Interviewer: How does a binder grip a helical surface where greasy side chains lie among acidic ones? That is the problem posed by this DUF1127 domain-containing protein from Rhodobacterales.

The target sequence is: MTYANDIRSAAPASSASFGGLFKSLAERFARYKVYRETVLELSGLTDRDLADLGMSRASINAVAYEAAYGK

The starting design, an 85-residue minibinder, is: SAELKLKELTRDIIKEAGRVMKKYPVEEVTDSIITEIVYEAFLEEKKKYADVPFSEGDVREMLQQLVTLFQVIYDRAKEALKAAQ

This is the structural model for those sequences.
């Protein structure tokens, strides 16, 4: 319950003093890191586990990309 | 290490949440229900890791990412169901 609200109300503490370019690069690395980690987690699942999620191995990269960069 | 154990926990949560997700009629699942599915899976699977000193910040970040992941998975399942009709 509180985790979802905490997430929304706990705006990132990285509002500190560095220039917008450094912040933009950090955000890009964070998105890429999310993408790579998601690919790794889904790739470690069995075919049955993926099917339970409505996925196949062919869908892993697309799902991971949307999770990291979508919305 | 705690980092390795967190990755193991993450994978366990994905499996459990996926299993629970299959039990819901697609049209009844909301973002609130997805959050509950992920959080309940976390509480259940974390029992296996009771002695691991996970970083609270790492756990929060992992749960945020898992909710987003399952929103994507669920949205795709909804579209697939529509296409099959």
């Amino acid at each position: 319950m509180t985790y979802a609200n905490d997430i929304r109300s706990a705006a990132p503490a990285s509002s500190a003093s560095f220039g917008g370019l450094f912040k933009s690069l950090a955000e890009r690395f964070a998105r890429y890191k999310v993408y790579r980690e998601t690919v790794l987690e889904l790739s470690g699942l069995t075919d049955r586990d993926l099917a339970d999620l409505g996925m196949s191995r062919a869908s892993i990269n697309a799902v991971a990309y949307e999770a990291a960069y979508g919305k | 290490s705690a980092e390795l154990k967190l990755k193991e926990l993450t994978r366990d949560i994905i499996k459990e949440a996926g299993r629970v997700m299959k039990k819901y009629p697609v049209e009844e699942v909301t973002d609130s229900i997805i959050t509950e599915i992920v959080y309940e899976a976390f509480l259940e699977e974390k029992k296996k890791y009771a002695d691991v000193p996970f970083s609270e910040g790492d756990v929060r970040e992992m749960l945020q990412q898992l909710v987003t992941l399952f929103q994507v998975i669920y949205d795709r399942a909804k579209e697939a169901l529509k296409a099959a009709q």

Designer: It has to cover nonpolar patches while accommodating the charges beside them. The binder's first helix meets the target's E41, L45, D49 and D52, while its third lies against L42, L53, M55, V63, E66 and A67. All structures and changes in binding here are computed, and none has been checked by experiment.

Interviewer: What does T68P do in the binder's third helix?

Designer: Predicted binding is about the same, so the starting design stays. Proline only grazes the target's A67, where threonine rests against it, but the binder's L69 now reaches A67 and may compensate.

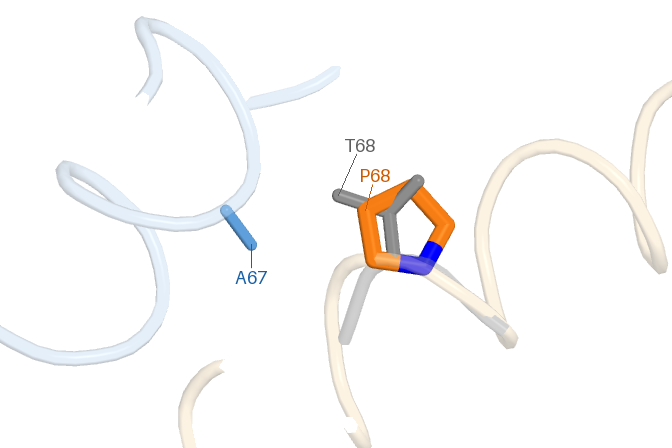
T68P beside the target's A67, with the old side chain gray, the new one orange and target residues blue. Each close-up shows one of several predicted models, with close polar atoms joined by dashes; some don't hold up in repeat predictions, and the text doesn't count them.

Interviewer: And R11Q+V72T?

Designer: This variant is more likely to bind, by the model, and becomes the best design so far. In the first helix, arginine's salt bridge to the target's E41 and contacts with G44 and L45 give way to a glutamine hydrogen bond to the E41 backbone. T72 keeps valine's contacts with the target's E66 and A67 but leaves V63. Neither replacement can take the credit alone.

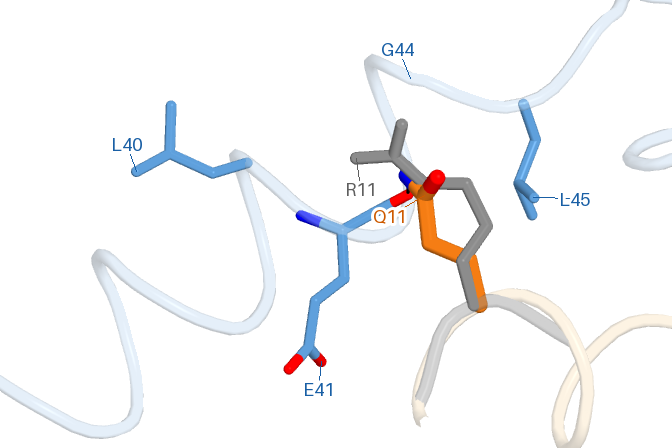
R11Q with the target's L40, E41, G44 and L45.

Interviewer: What about T10A+T68P?

Designer: The calculation strongly disfavors it. The binder adopts a different pose, with position 10 touching the target's L53 instead of E41, and P68 making no lasting contact. Proline was tolerated earlier, which casts suspicion on alanine, though the background differs.

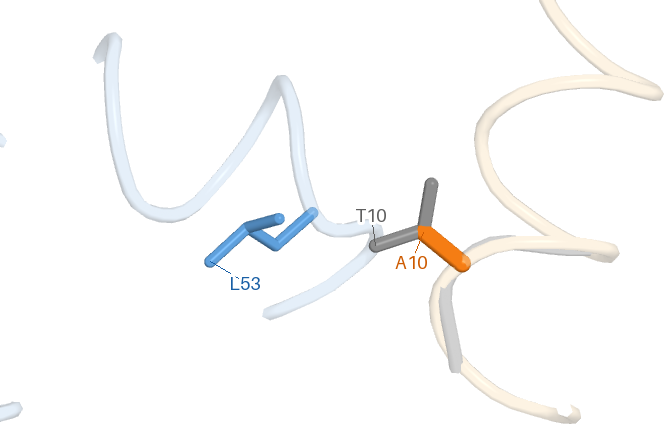
T10A near the target's L53, with the old binder overlaid on the new pose.

Interviewer: How does T72V+R76N fare?

Designer: It is predicted to weaken binding. Valine regains the target's V63, but asparagine offers only a hydrogen bond to E66, where arginine lies along V63 and E66 and pairs with the acid. Either replacement could be responsible.

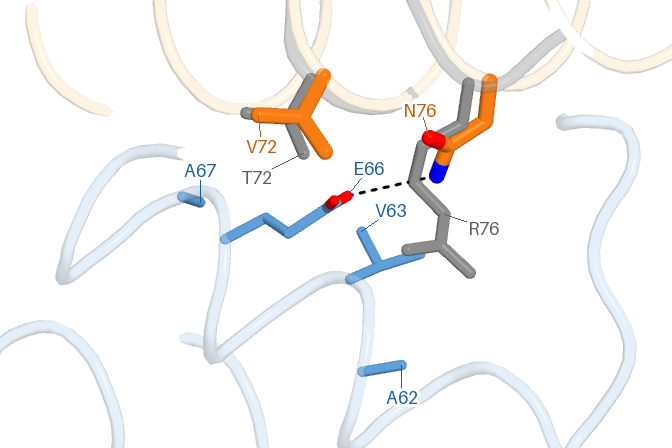
T72V+R76N with the target's A62, V63, E66 and A67.

Interviewer: And I73L+R76Q, in the same helix?

Designer: That variant is less likely to bind, by the model. Leucine keeps the target's M55 but trades L53 for V63, and glutamine merely brushes V63 and E66. The binder's L69 also loses the target's T38. New hydrogen bonds from the binder's Q65 to T38 and E41 apparently fail to compensate.

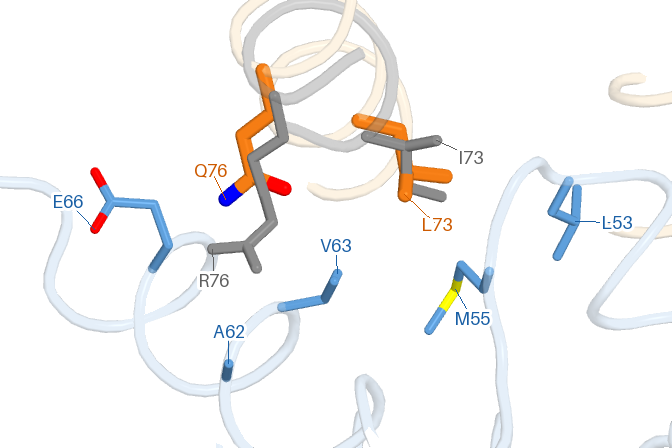
I73L+R76Q with the target's L53, M55, V63 and E66.

Interviewer: What happens with Q11L+F70E?

Designer: It is predicted to weaken binding greatly, and no reliable pose emerges. Leucine's side chain cannot make glutamine's hydrogen bond to the target's E41 backbone, and glutamate would put a charge where F70 covers the target's nonpolar L53. Both are plausible costs.

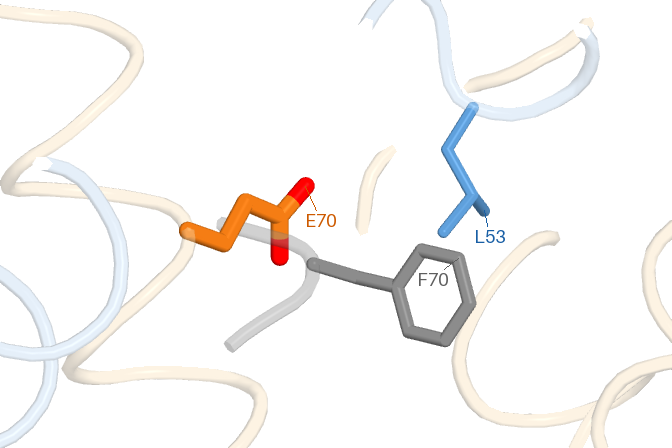
F70E near the target's L53, with the variant overlaid on the earlier pose.

Interviewer: What about D75A+R76Y?

Designer: The pair is heavily disfavored by the calculation. Alanine gives up the salt bridge from D75 to the target's K71, while tyrosine touches V63 but loses E66. Ion pairs thus disappear at both positions.

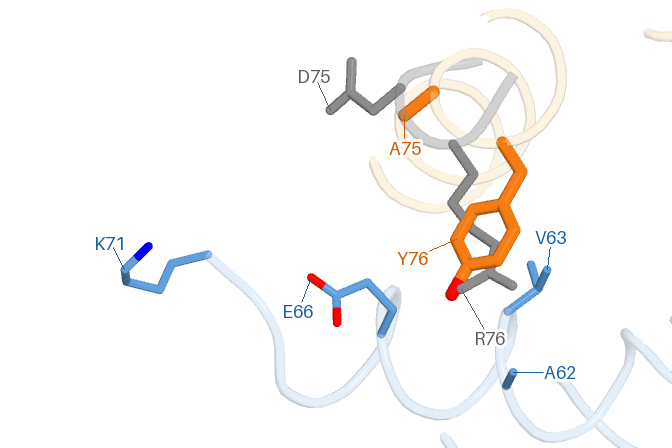
D75A+R76Y with the target's V63, E66 and K71.

Interviewer: And T10I on its own?

Designer: The binder is far less likely to bind, by the model, which finds no convincing placement. Threonine sits against the target's E41. Isoleucine is larger and has no hydroxyl, so I infer that a small polar group suits this acidic neighbor better.

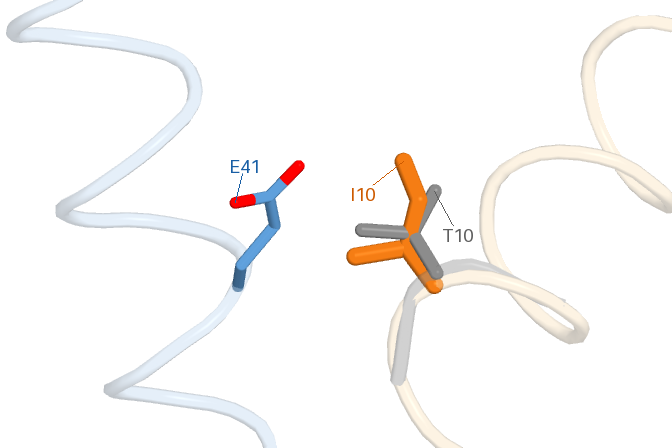
T10I near the target's E41, with the variant overlaid on the earlier pose.

Interviewer: What does R76Y do alone?

Designer: It is predicted to weaken binding sharply, even with D75 intact. Tyrosine touches the target's V63 and E66 but cannot form arginine's salt bridge. Its broad, rigid ring may also fit poorly here.

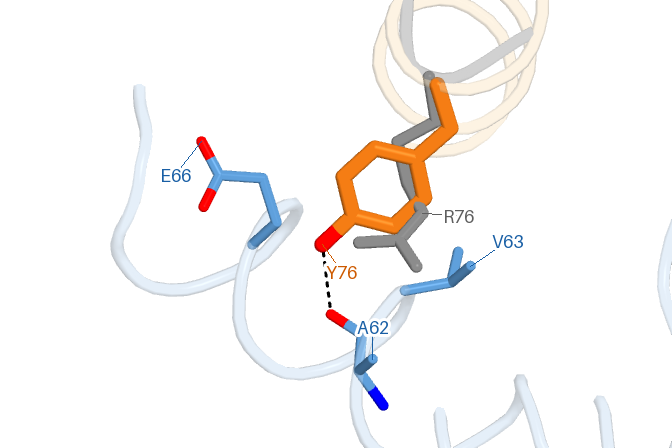
R76Y with the target's A62, V63 and E66, with the old binder overlaid on the new pose.

Interviewer: How about L66R in the binder?

Designer: The calculation disfavors it by a wide margin. Leucine hardly reaches the target's E41, whereas arginine forms a salt bridge with it, so the contacts do not explain the result. Perhaps leucine helps hold the binder's own helices together.

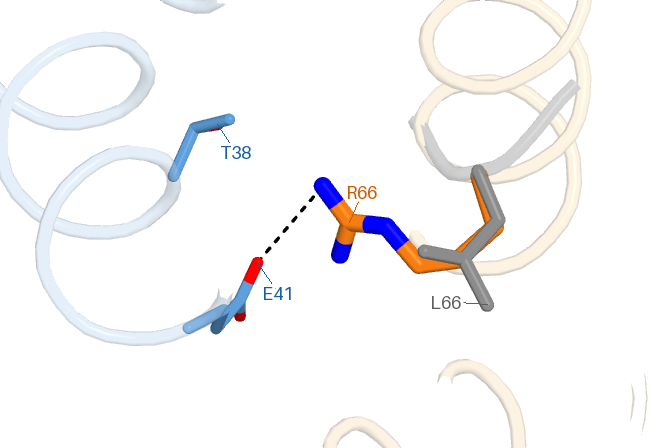
L66R with the target's T38 and E41.

Interviewer: And K7M, in the first helix?

Designer: This replacement is predicted to strengthen binding, and joins R11Q+V72T in the best design so far. Lysine has no persistent target contact, while methionine lies against the target's E41, and the binder's Q11 now nestles against E41 and L45. Flexible, nonpolar methionine probably covers the carbon portion of the glutamate.

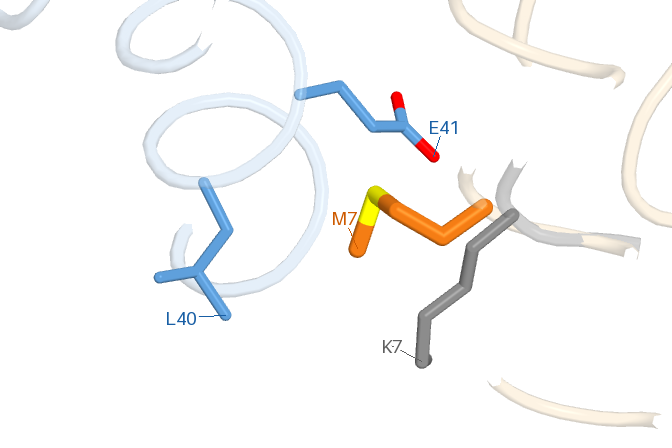
K7M with the target's L40 and E41.

Interviewer: What comes of R76L?

Designer: The model sees essentially no change in binding, so arginine stays. Leucine loses the target's E66 and only skims V63, and the binder's T68 leaves A67. The contacts do not account for this tolerance, but the salt bridge appears dispensable.

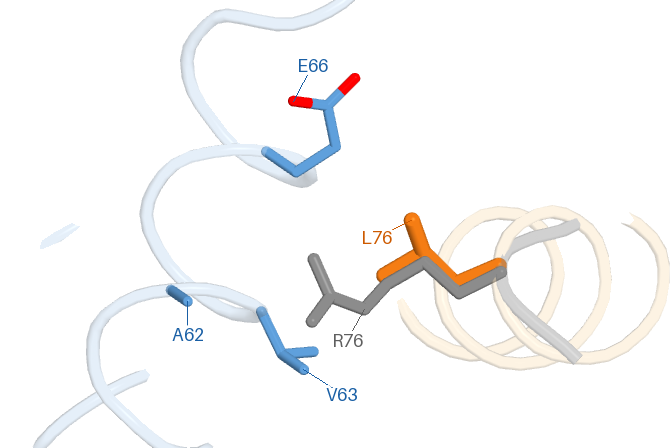
R76L with the target's A62, V63 and E66.

Interviewer: What about K15Q+L66F?

Designer: This variant is much less likely to bind, by the model, and has no dependable pose. K15 lies against the target's L45 and D49, so glutamine removes a positive charge beside an acid. Phenylalanine adds bulk at the binder's position 66. Their effects cannot be separated.

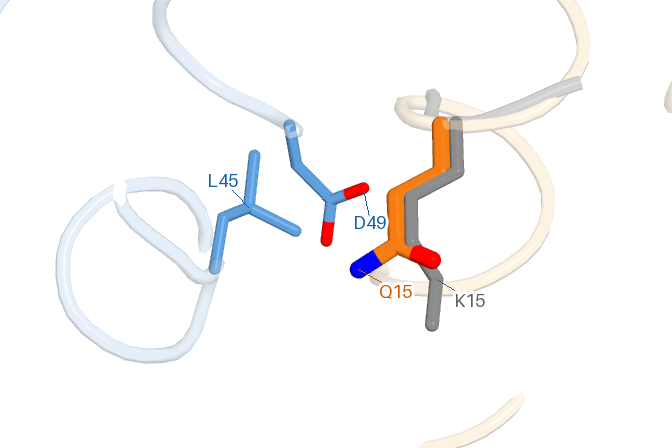
K15Q near the target's L45 and D49, with the variant overlaid on the earlier pose.

Interviewer: And Q65R+T68P?

Designer: The calculation rates it about level, and it is not carried forward. Arginine keeps glutamine's contact with the target's V34, adds E37 and forms a salt bridge with E41. Proline again loosens contact with A67, and the binder's I14, K22 and R76 lose packing against the target's L53, D52 and E66, respectively. Gains and losses may cancel.

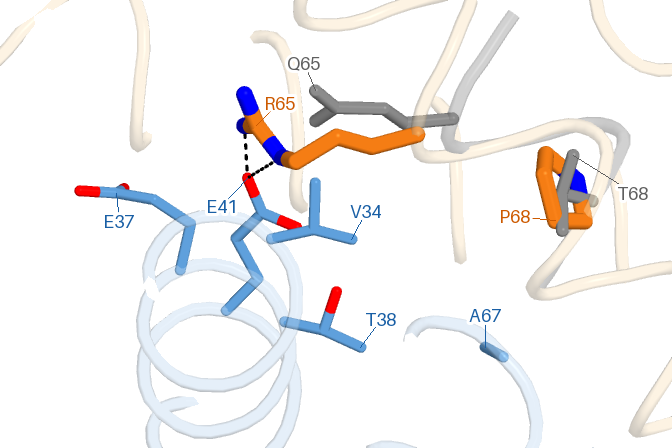
Q65R+T68P with the target's V34, E37, E41 and A67.

Interviewer: How does K15E+L66Y do?

Designer: A large weakening of binding is predicted, with no trustworthy pose. Glutamate would face the target's D49 with a like charge, and tyrosine puts a bulky ring in place of the binder's L66. Repulsion, crowding or both could be at work.

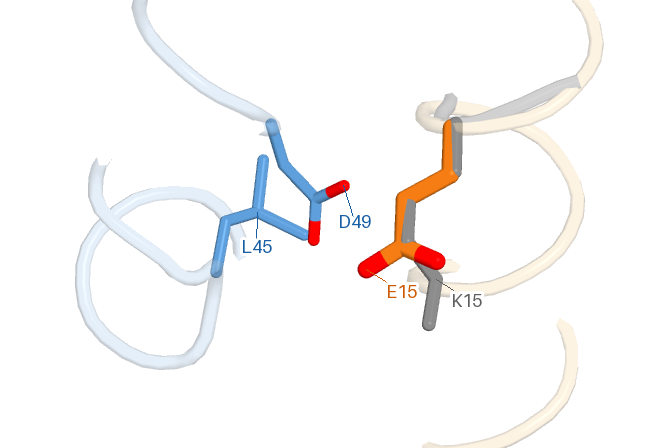
K15E near the target's L45 and D49, with the variant overlaid on the earlier pose.

Interviewer: What of L66N+F70I?

Designer: It is strongly disfavored, and the calculation cannot place the binder with confidence. Asparagine makes position 66 polar, while isoleucine removes the ring that meets the target's L53. Either could disturb the third helix's packing.

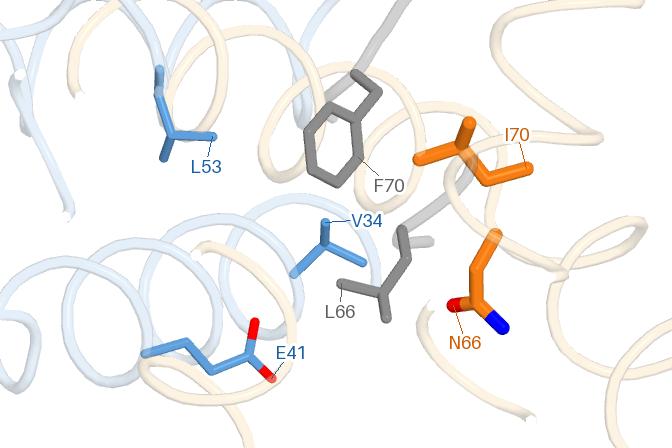
L66N+F70I near the target's V34, E41 and L53, with the variant overlaid on the earlier pose.

Interviewer: And L69M?

Designer: It makes the binder less likely to bind, by the model. Methionine touches the target's T38 and L42 as leucine does, but the binder's I73 loses L53 and K22 loses packing against D52. Despite new hydrogen bonds from the binder's Q65, branched leucine seems to seat the helices better.

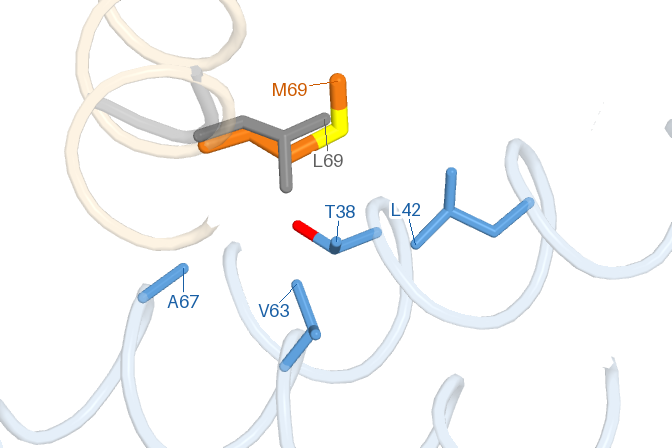
L69M with the target's T38, L42, V63 and A67.

Interviewer: What does R76H do?

Designer: It is predicted to weaken binding. Histidine touches and hydrogen bonds to the target's E66, but gives up V63 and the salt bridge. Since leucine is tolerated, lost charge alone is an unlikely explanation, and the ring may be an awkward fit.

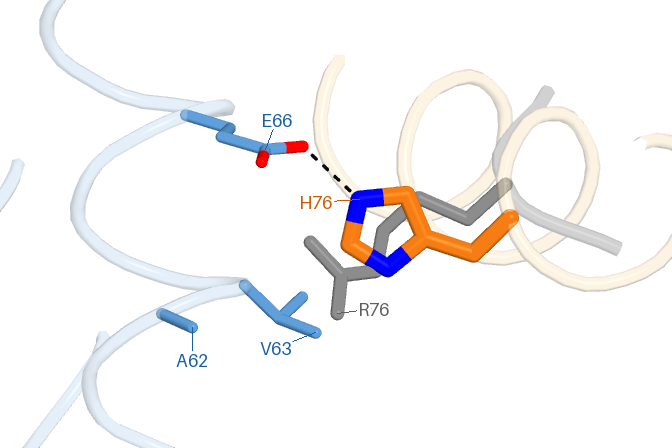
R76H with the target's A62, V63 and E66.

Interviewer: Which design is best overall?

Designer: The one carrying K7M+R11Q+V72T. It is far more likely to bind than the starting design, by the model, and its predicted interface is confident.

Its sequence is: SAELKLMELTQDIIKEAGRVMKKYPVEEVTDSIITEIVYEAFLEEKKKYADVPFSEGDVREMLQQLVTLFQTIYDRAKEALKAAQ

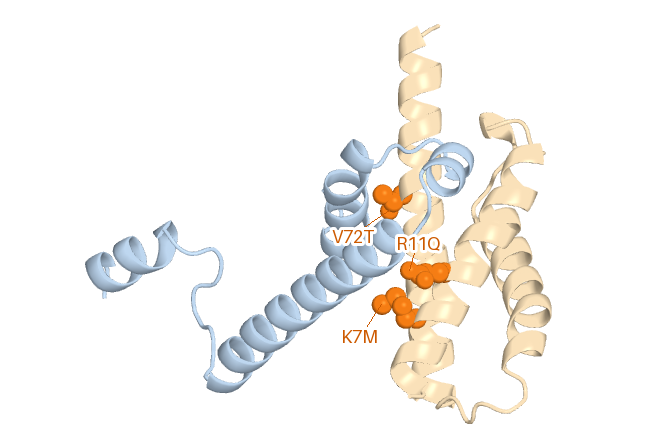
The final complex, with the target pale blue, the binder pale orange and side chains that differ from the start as orange spheres.

Interviewer: So what does this target want from a binder?

Designer: The predictions favor close packing around the target's E41, with methionine at binder position 7, small polar threonine at 10 and glutamine at 11 reaching the backbone. Extra salt bridges to E41 bring no evident gain. The binder's K15 and K22 supply positive charge beside the target's D49 and D52.

Nonpolar side chains carry the rest: the binder's L69 meets the target's T38 and L42, while I14, F70 and I73 cover L53. The binder's T72 and R76 face the target's E66, though leucine also serves at 76, and positions 65 and 68 appear tolerant.

The calculations argue against isoleucine at 10, methionine at 69 and rings at 76. They also favor keeping the binder's L66, K15 and F70, although the evidence for the last two comes only from paired replacements.